# A minibinder against thiopurine S-methyltransferase from Cyanophyceae

Target sequence: MFEQQPQTLREKVKSLATESINQANPSGWFETLYAEANGDSNQVPWAKNSPHPYLQNWLEIYSPEGQGKSALVIGCGLGDDAEALAKYGFAVTAFDISQSAIAWCQQRFPDSSVNYLVADLFALDSTWQHRFDLVYECRNIQALPLNVRSQVINTVASLVATEGTLLIITRFRDDESEPEGPPWALSEGELAQFQELGLAEIHRDAFLEGEVEPIKHFRLEYRKVSL

Starting binder: PTEQELIDEIIALIDERKEVLTKKIRGLAAKKERINAAFDALIAAGGDPEAVKALQKEANEILDDEISPLFNEHVALSQIKEALQ

Predicted structure:
Amino acid sequence: MFEQQPQTLREKVKSLATESINQANPSGWFETLYAEANGDSNQVPWAKNSPHPYLQNWLEIYSPEGQGKSALVIGCGLGDDAEALAKYGFAVTAFDISQSAIAWCQQRFPDSSVNYLVADLFALDSTWQHRFDLVYECRNIQALPLNVRSQVINTVASLVATEGTLLIITRFRDDESEPEGPPWALSEGELAQFQELGLAEIHRDAFLEGEVEPIKHFRLEYRKVSL
Amino acid sequence: PTEQELIDEIIALIDERKEVLTKKIRGLAAKKERINAAFDALIAAGGDPEAVKALQKEANEILDDEISPLFNEHVALSQIKEALQ
């Protein structure tokens, strides 16, 4: 995906992310990128104007019955994944730290039932704890530096209702040492923290993505165990 | 046959293969659920939890290794179908 972007776009993303992290604002570069894109999705490296294939096929194969169930999309970007979940009947809440991204979602999907809102993963509404039957995250955790990983994993796990599902799409690294980033691929040790927080791993599907150099990814499905 | 008729035929074959893959994946996932329930029952019946969980992990890895290639083929077929439309 990023490998087909102009080289200057990749350099821009890396520079913005590095500056944001150096200023102790690890998520701030997302808003800058979305704002500077000015409605042109070609200026957002991850924007495909379609759901992630590994979400879309998960929905198609397992056909979850979302009616009467809640879903939360973490870091929803331009809204394609949130809209896909809504088509399966989920009552979807979708947030992003970027006000520009949320405004863009609302322009793209003005009649959508998805509740799009601006929120900070590090300062979520406490009434969201254990609320959602499905929590979905695609490549957002990997965009954050390792020094906040345990906090983010704890927060993400806390959003899942009893018997609920956590679905994650992420780059994966075999080595537990700190990788070069951004992005920083997740390790087995980091993923094991979900299990320590009561999320049993149900499925793990490995795939490669990247046109110049394929990078290992997982789509992971966890279930919040009851007692 | 016209070009469009050939494309429609290819799409029909893709859909047929995707249906086969869906059934295989669902069957393996159901098998995984049954095996996990059996391992949980062994622990509840007094099995050594560390030993049982180690075997459970190994069994799950085997099943995940069977499921992943089928899932990846299903995704690839979906992408080919999209490109033909």
């Amino acid at each position: 995906m990023f490998e087909q972007q102009p080289q200057t776009l990749r350099e821009k993303v890396k520079s913005l992310a590095t500056e944001s992290i150096n200023q102790a604002n690890p998520s701030g570069w997302f808003e800058t990128l979305y704002a500077e894109a000015n409605g042109d999705s070609n200026q957002v490296p991850w924007a495909k104007n379609s759901p992630h294939p590994y979400l879309q096929n998960w929905l198609e194969i397992y056909s979850p019955e979302g009616q009467g169930k809640s879903a939360l999309v973490i870091g929803c970007g331009l809204g394609d994944d949130a809209e896909a979940l809504a088509k399966y009947g989920f009552a979807v809440t979708a947030f992003d730290i970027s006000q520009s991204a949320i405004a863009w979602c609302q322009q793209r999907f003005p009649d959508s039932s998805v509740n799009y809102l601006v929120a900070d993963l590090f300062a979520l509404d406490s009434t969201w704890q254990h609320r959602f039957d499905l929590v979905y995250e695609c490549r957002n955790i990997q965009a954050l530096p390792l020094n906040v990983r345990s906090q983010v994993i704890n927060t993400v796990a806390s959003l899942v209702a009893t018997e609920g599902t956590l679905l994650i799409i992420t780059r994966f690294r075999d080595d537990e040492s700190e990788p070069e980033g951004p992005p920083w691929a997740l390790s087995e040790g980091e993923l094991a923290q979900f299990q320590e927080l009561g999320l049993a791993e149900i499925h793990r599907d490995a795939f490669l993505e990247g046109e110049v150099e394929p990078i290992k990814h997982f789509r992971l499905e966890y279930r919040k165990v009851s007692l | 046959p016209t070009e469009q008729e050939l494309i429609d035929e290819i799409i029909a074959l893709i859909d047929e293969r995707k249906e086969v893959l869906t059934k295989k994946i669902r069957g393996l996932a159901a098998k995984k659920e049954r095996i996990n329930a059996a391992f949980d029952a062994l622990i509840a019946a007094g099995g050594d939890p560390e030993a049982v969980k180690a075997l459970q992990k190994e069994a799950n890895e085997i099943l995940d290794d069977e499921i992943s290639p089928l899932f990846n083929e299903h995704v690839a077929l979906s992408q080919i179908k999209e490109a033909l439309q």

All structures and outcomes here were computed rather than measured, so every statement about binding is a prediction.

## Around target N57, E60 and I61

The first design carried V75R and S78Q, both in the binder's second helix. Its predicted binding was far worse than that of the starting binder, which remained the running best. V75 had rested against target Y54 and N57, and S78 had hydrogen-bonded to N57. The variant could not be placed reliably on the target. The longer side chains may have crowded this patch, but their effects could not be separated.

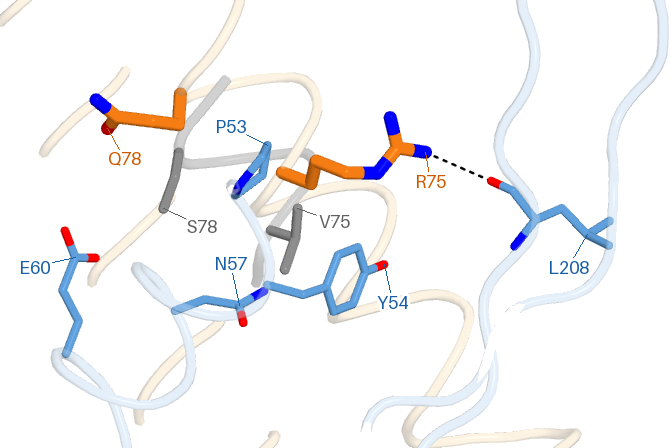
V75R and S78Q near target P53, Y54, N57 and E60, with old side chains in gray, new ones in orange and target residues in blue. Throughout, dashed lines are the polar contacts of just the one model drawn; a bond that most other predictions lack is treated as absent in the text.

The variant with T22D in the first helix and D64G in the second was predicted to be a much weaker binder than the running best. T22 had lain against target I61, while D64 had sat near the like charge of target E201. No dependable binding geometry emerged. Any relief from repulsion may have been outweighed by putting a charge beside a hydrophobic isoleucine, or a flexible glycine in a helix.

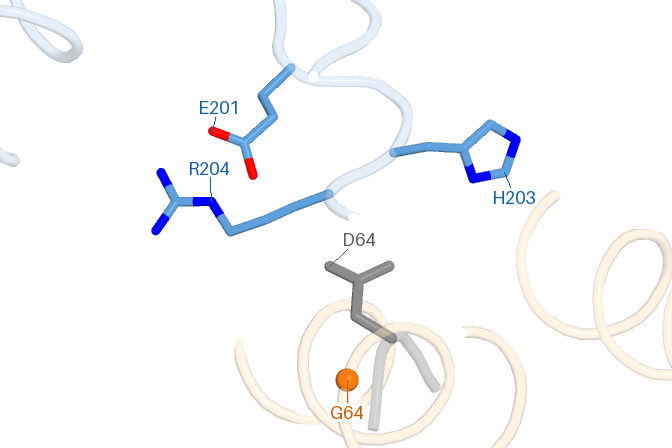
D64G, overlaid on the earlier design's pose, near target E201, H203 and R204.

With H74Y, the binder was predicted to hold the target far less firmly than the running best. From the second helix, H74 had hydrogen-bonded to target N57 through both backbone and side chain, and had touched target E60 and I61. The variant's position was uncertain, so it was only an inference that tyrosine was too large for this site.

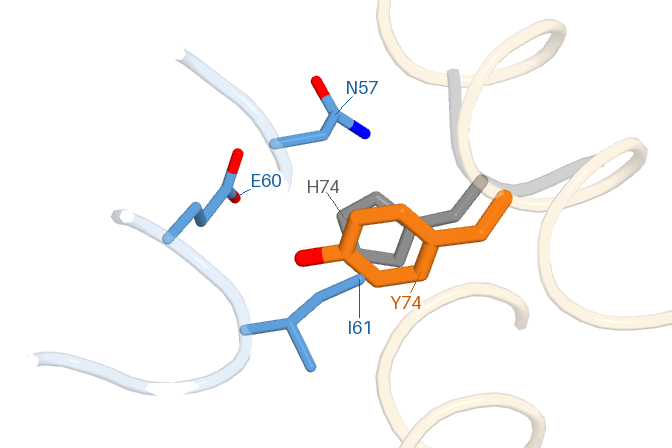
H74Y, overlaid on the earlier design's pose, beside target N57, E60 and I61.

## The target strand from E201 to F207 and its neighbors

The next design paired K18W in the first helix with S68N in the second, and was expected to associate much less readily than the running best. K18 had formed a salt bridge with target E60. S68 had hydrogen-bonded to target D205 and the backbone of A206. No trustworthy complex was obtained. Tryptophan cannot form a salt bridge, and asparagine holds its polar groups farther out than serine, so either mutation could have been responsible.

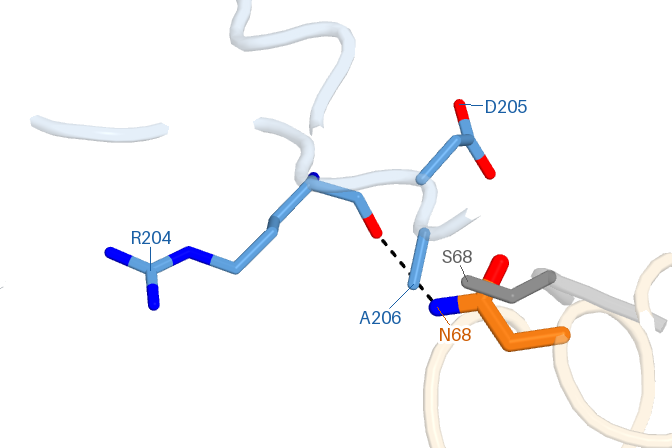
S68N beside target R204, D205 and A206.

As for A29F, in the first helix, it bound far worse than the running best in the prediction. A29 had only grazed target Y62 and H203, whereas phenylalanine pressed against both. More contact need not mean a better fit: the ring probably demanded more room than this gap offered.

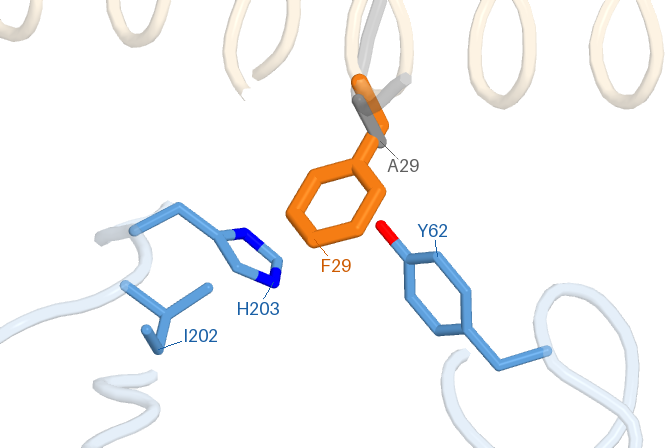
A29F beside target Y62, I202 and H203.

Compared with the running best, S68P gave far worse predicted binding. The hydroxyl that had served the hydrogen bonds to target D205 and A206 was gone, and the binder had no well-defined placement. Proline also lacks a backbone amide hydrogen, so it may have distorted the second helix as well.

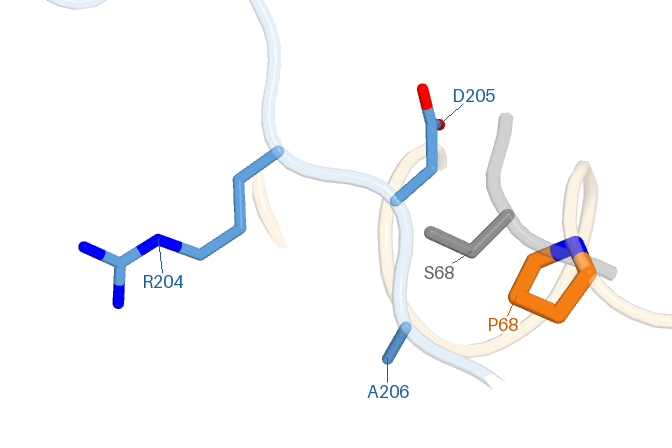
S68P next to target R204, D205 and A206.

The T22S and N72L variant was a much weaker predicted binder than the running best. T22 had contacted target I61, and N72, in the second helix, had hydrogen-bonded to target Y54 and the backbone of A206. The new complex was too uncertain to interpret. Serine lacks threonine's methyl group and leucine's side chain cannot hydrogen-bond, and either loss might have mattered.

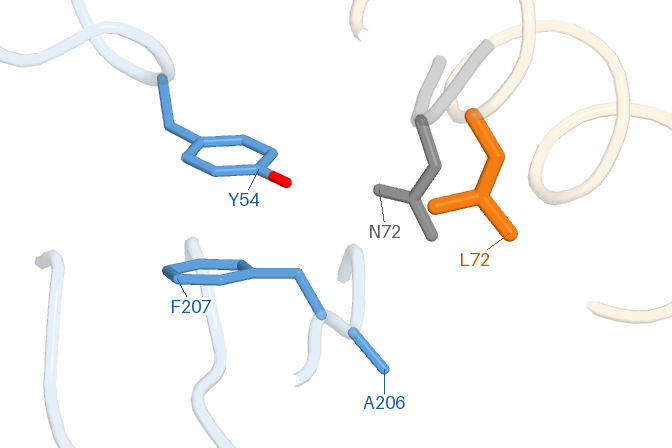
N72L near target Y54, A206 and F207.

## The rim and positions beyond it

With S78H, the modelled binder held the target far less firmly than the running best, still the starting sequence. Serine's hydrogen bond to target N57 disappeared, and histidine merely brushed target Q56 and E60. Binder D64 also ceased to sit near target E201, without rescuing the design. The lost bond or the added bulk could have been the cause, and both fit the earlier design containing S78Q.

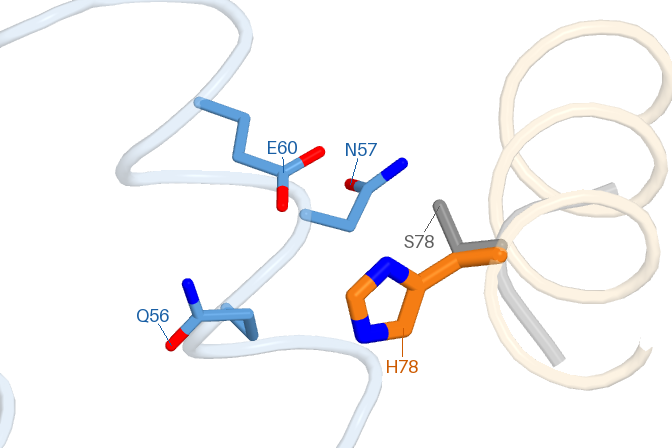
S78H near target Q56, N57 and E60.

The variant with K31V in the first helix and E73K in the second was expected to associate more readily than the running best, and both mutations were carried forward. Neither position made a lasting target contact before or after. Elsewhere, binder K32 gained a hydrogen bond to target H203 and binder S68 settled against target D205, while binder H74 lost a hydrogen bond to target N57. An indirect effect through charge or helix positioning was possible, but the contacts neither clearly explained the gain nor singled out one mutation.

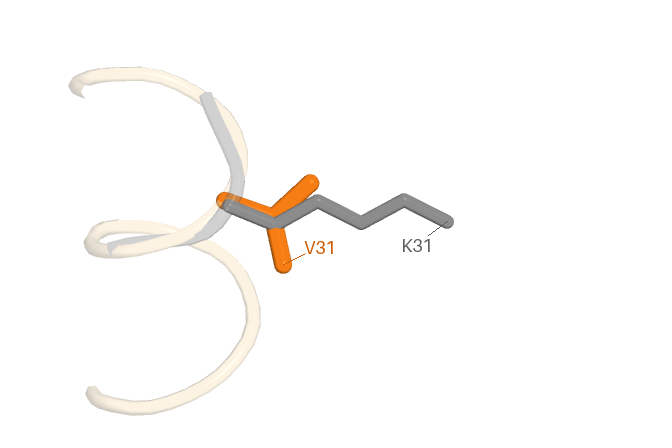
K31V, with no target residue close enough to be drawn.

## Around target D205 and R219

D64E with S68Y bound far worse in the prediction than the new running best. In that reference, D64 had leaned on target R204, close to the negative charges of target E201 and D205. E64 lost the R204 contact and stayed near E201. Y68 exchanged serine's hydrogen bonds to target D205 and A206 for one to the R204 backbone, and lay across all three residues. Binder H74 regained its bond to target N57, while binder V75 lost contact with target P53. The bulky tyrosine may have shifted the helix, although its effect was not isolated.

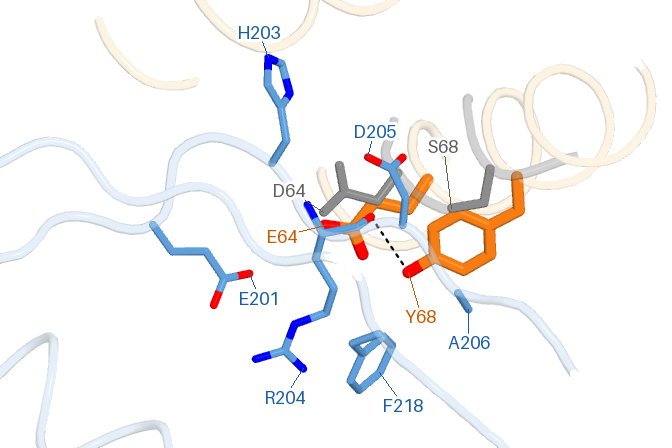
S68Y and D64E near target E201, R204, D205 and A206.

Set against the running best, F71H in the second helix improved predicted binding, and it was kept alongside K31V and E73K. F71 had sat among target N57, I61, Y62, D205 and R219, with only a backbone hydrogen bond to N57. Histidine retained contact with the first four and formed hydrogen bonds to N57, Y62 and R219. Binder H74 traded packing against target N57 for a hydrogen bond, and binder K32 lost its bond to target H203. This largely polar pocket appeared to prefer a ring that could hydrogen-bond as well as fill space.

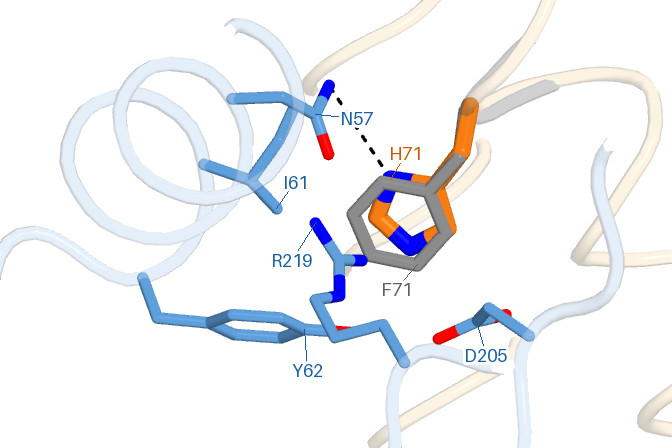
F71H among target N57, I61, Y62, D205 and R219.

## Along the target helix from P53 to Y62

The R26Y and V75A variant was computed to be a much weaker binder than the running best. In the first helix, R26 had lain against target I61 and hydrogen-bonded to its backbone, whereas tyrosine only skimmed I61 and Y62. V75 had covered target P53, Y54 and N57, but alanine reached only Y54. New contacts from binder A29 to target Y62 and from the binder H71 backbone to target N57 did not compensate. Thinner packing along the target helix was a plausible cause.

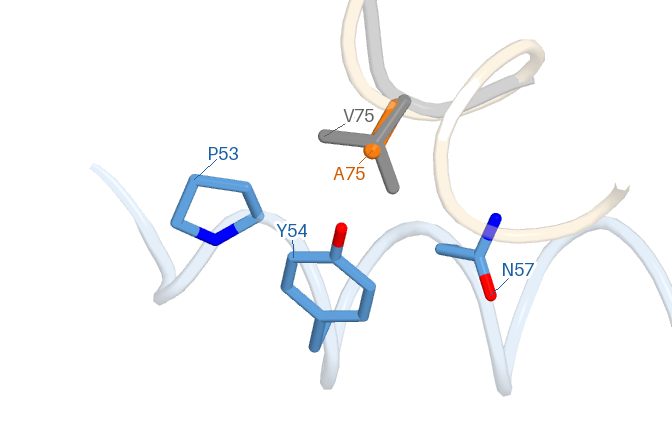
V75A beside target P53, Y54 and N57.

With A29E, the binder was predicted to hold the target less firmly than the running best. Where alanine had scarcely reached target Y62 and H203, glutamate contacted both and hydrogen-bonded to Y62, while binder R26 lost its packing against target I61. Both an aromatic and a charged replacement had now fared worse, which suggested that size was the shared problem.

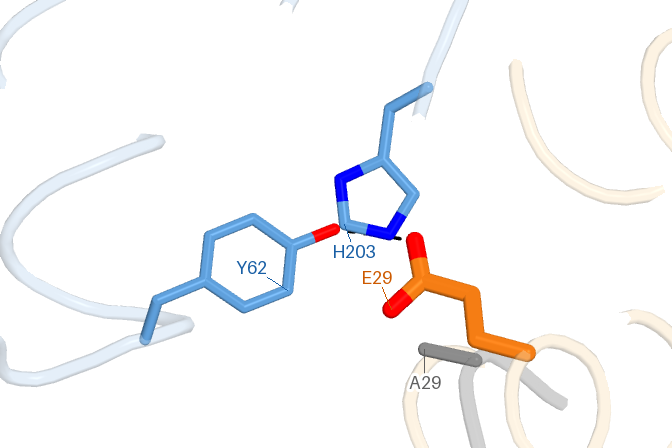
A29E beside target Y62 and H203.

The R26K variant was expected to associate about as readily as the running best, and was not carried forward. Lysine made only glancing contact with target I61, giving up arginine's packing and its hydrogen bond to the backbone. Those contacts therefore seemed dispensable. By inference, the earlier loss with R26Y and V75A owed more to the shortened valine or to tyrosine itself.

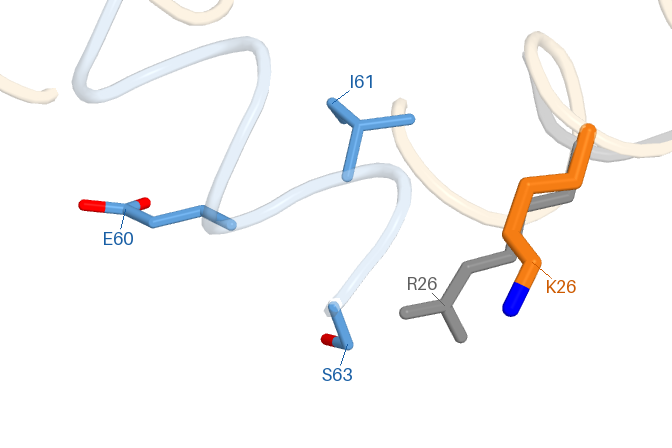
R26K near target E60, I61 and S63.

## Between target Y54 and A206

For S68P with N72Y, the prediction was far worse binding than the running best. P68 still touched target D205 but lost the hydrogen bonds to D205 and A206. Y72 rested on target F207 instead of bridging target Y54 and the A206 backbone. Binder R26 gained a hydrogen bond to target S63, and binder D64 no longer lay near target E201. Losing the polar links to the strand probably outweighed these changes. Since S68P alone had already been costly, the share due to N72Y remained unknown.

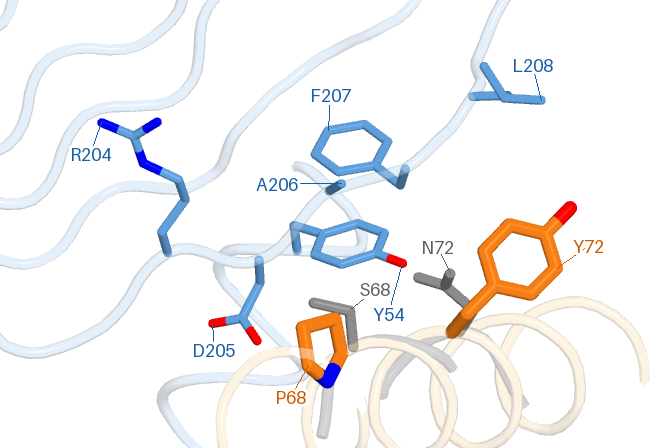
S68P and N72Y near target Y54, D205, A206 and F207.

## The whole interface

The best design overall carried K31V, E73K and F71H. It was predicted to bind far better than the start, with a confidently modelled interface.

Final binder: PTEQELIDEIIALIDERKEVLTKKIRGLAAVKERINAAFDALIAAGGDPEAVKALQKEANEILDDEISPLHNKHVALSQIKEALQ

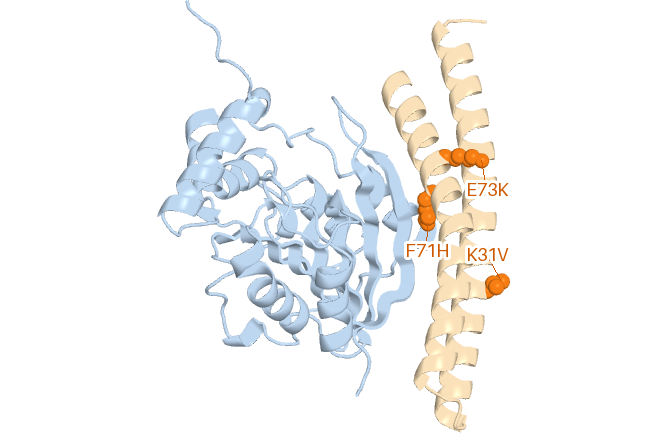
The final complex, with the target in pale blue, the binder in pale orange and the side chains changed by K31V, E73K and F71H as orange spheres.

The predictions favored a second helix with compact, hydrogen-bonding side chains. Histidine suited binder position 71, where it linked target N57, Y62 and R219. Serine suited position 68, against target D205 and A206, and every design that replaced it fared far worse. Near target N57, binder H74 was preferred to tyrosine and S78 to histidine, although S78 was not among the final contacts. Binder N72 bridged target Y54 and A206, and V75 supplied nonpolar packing against target P53 and Y54, but both were changed only in pairs.

On the first helix, the favored design kept a positive K18 opposite target E60, T22 and I25 against target I61, and K32 bonded to the backbone of target I202, though none was tested alone. Binder position 26 accepted arginine or lysine, and position 29 did best as a small alanine. The predictions argued against extra bulk at binder positions 29, 74 and 78, against proline at 68, and against trading the hydrogen bonds to target D205 and A206 for broader packing.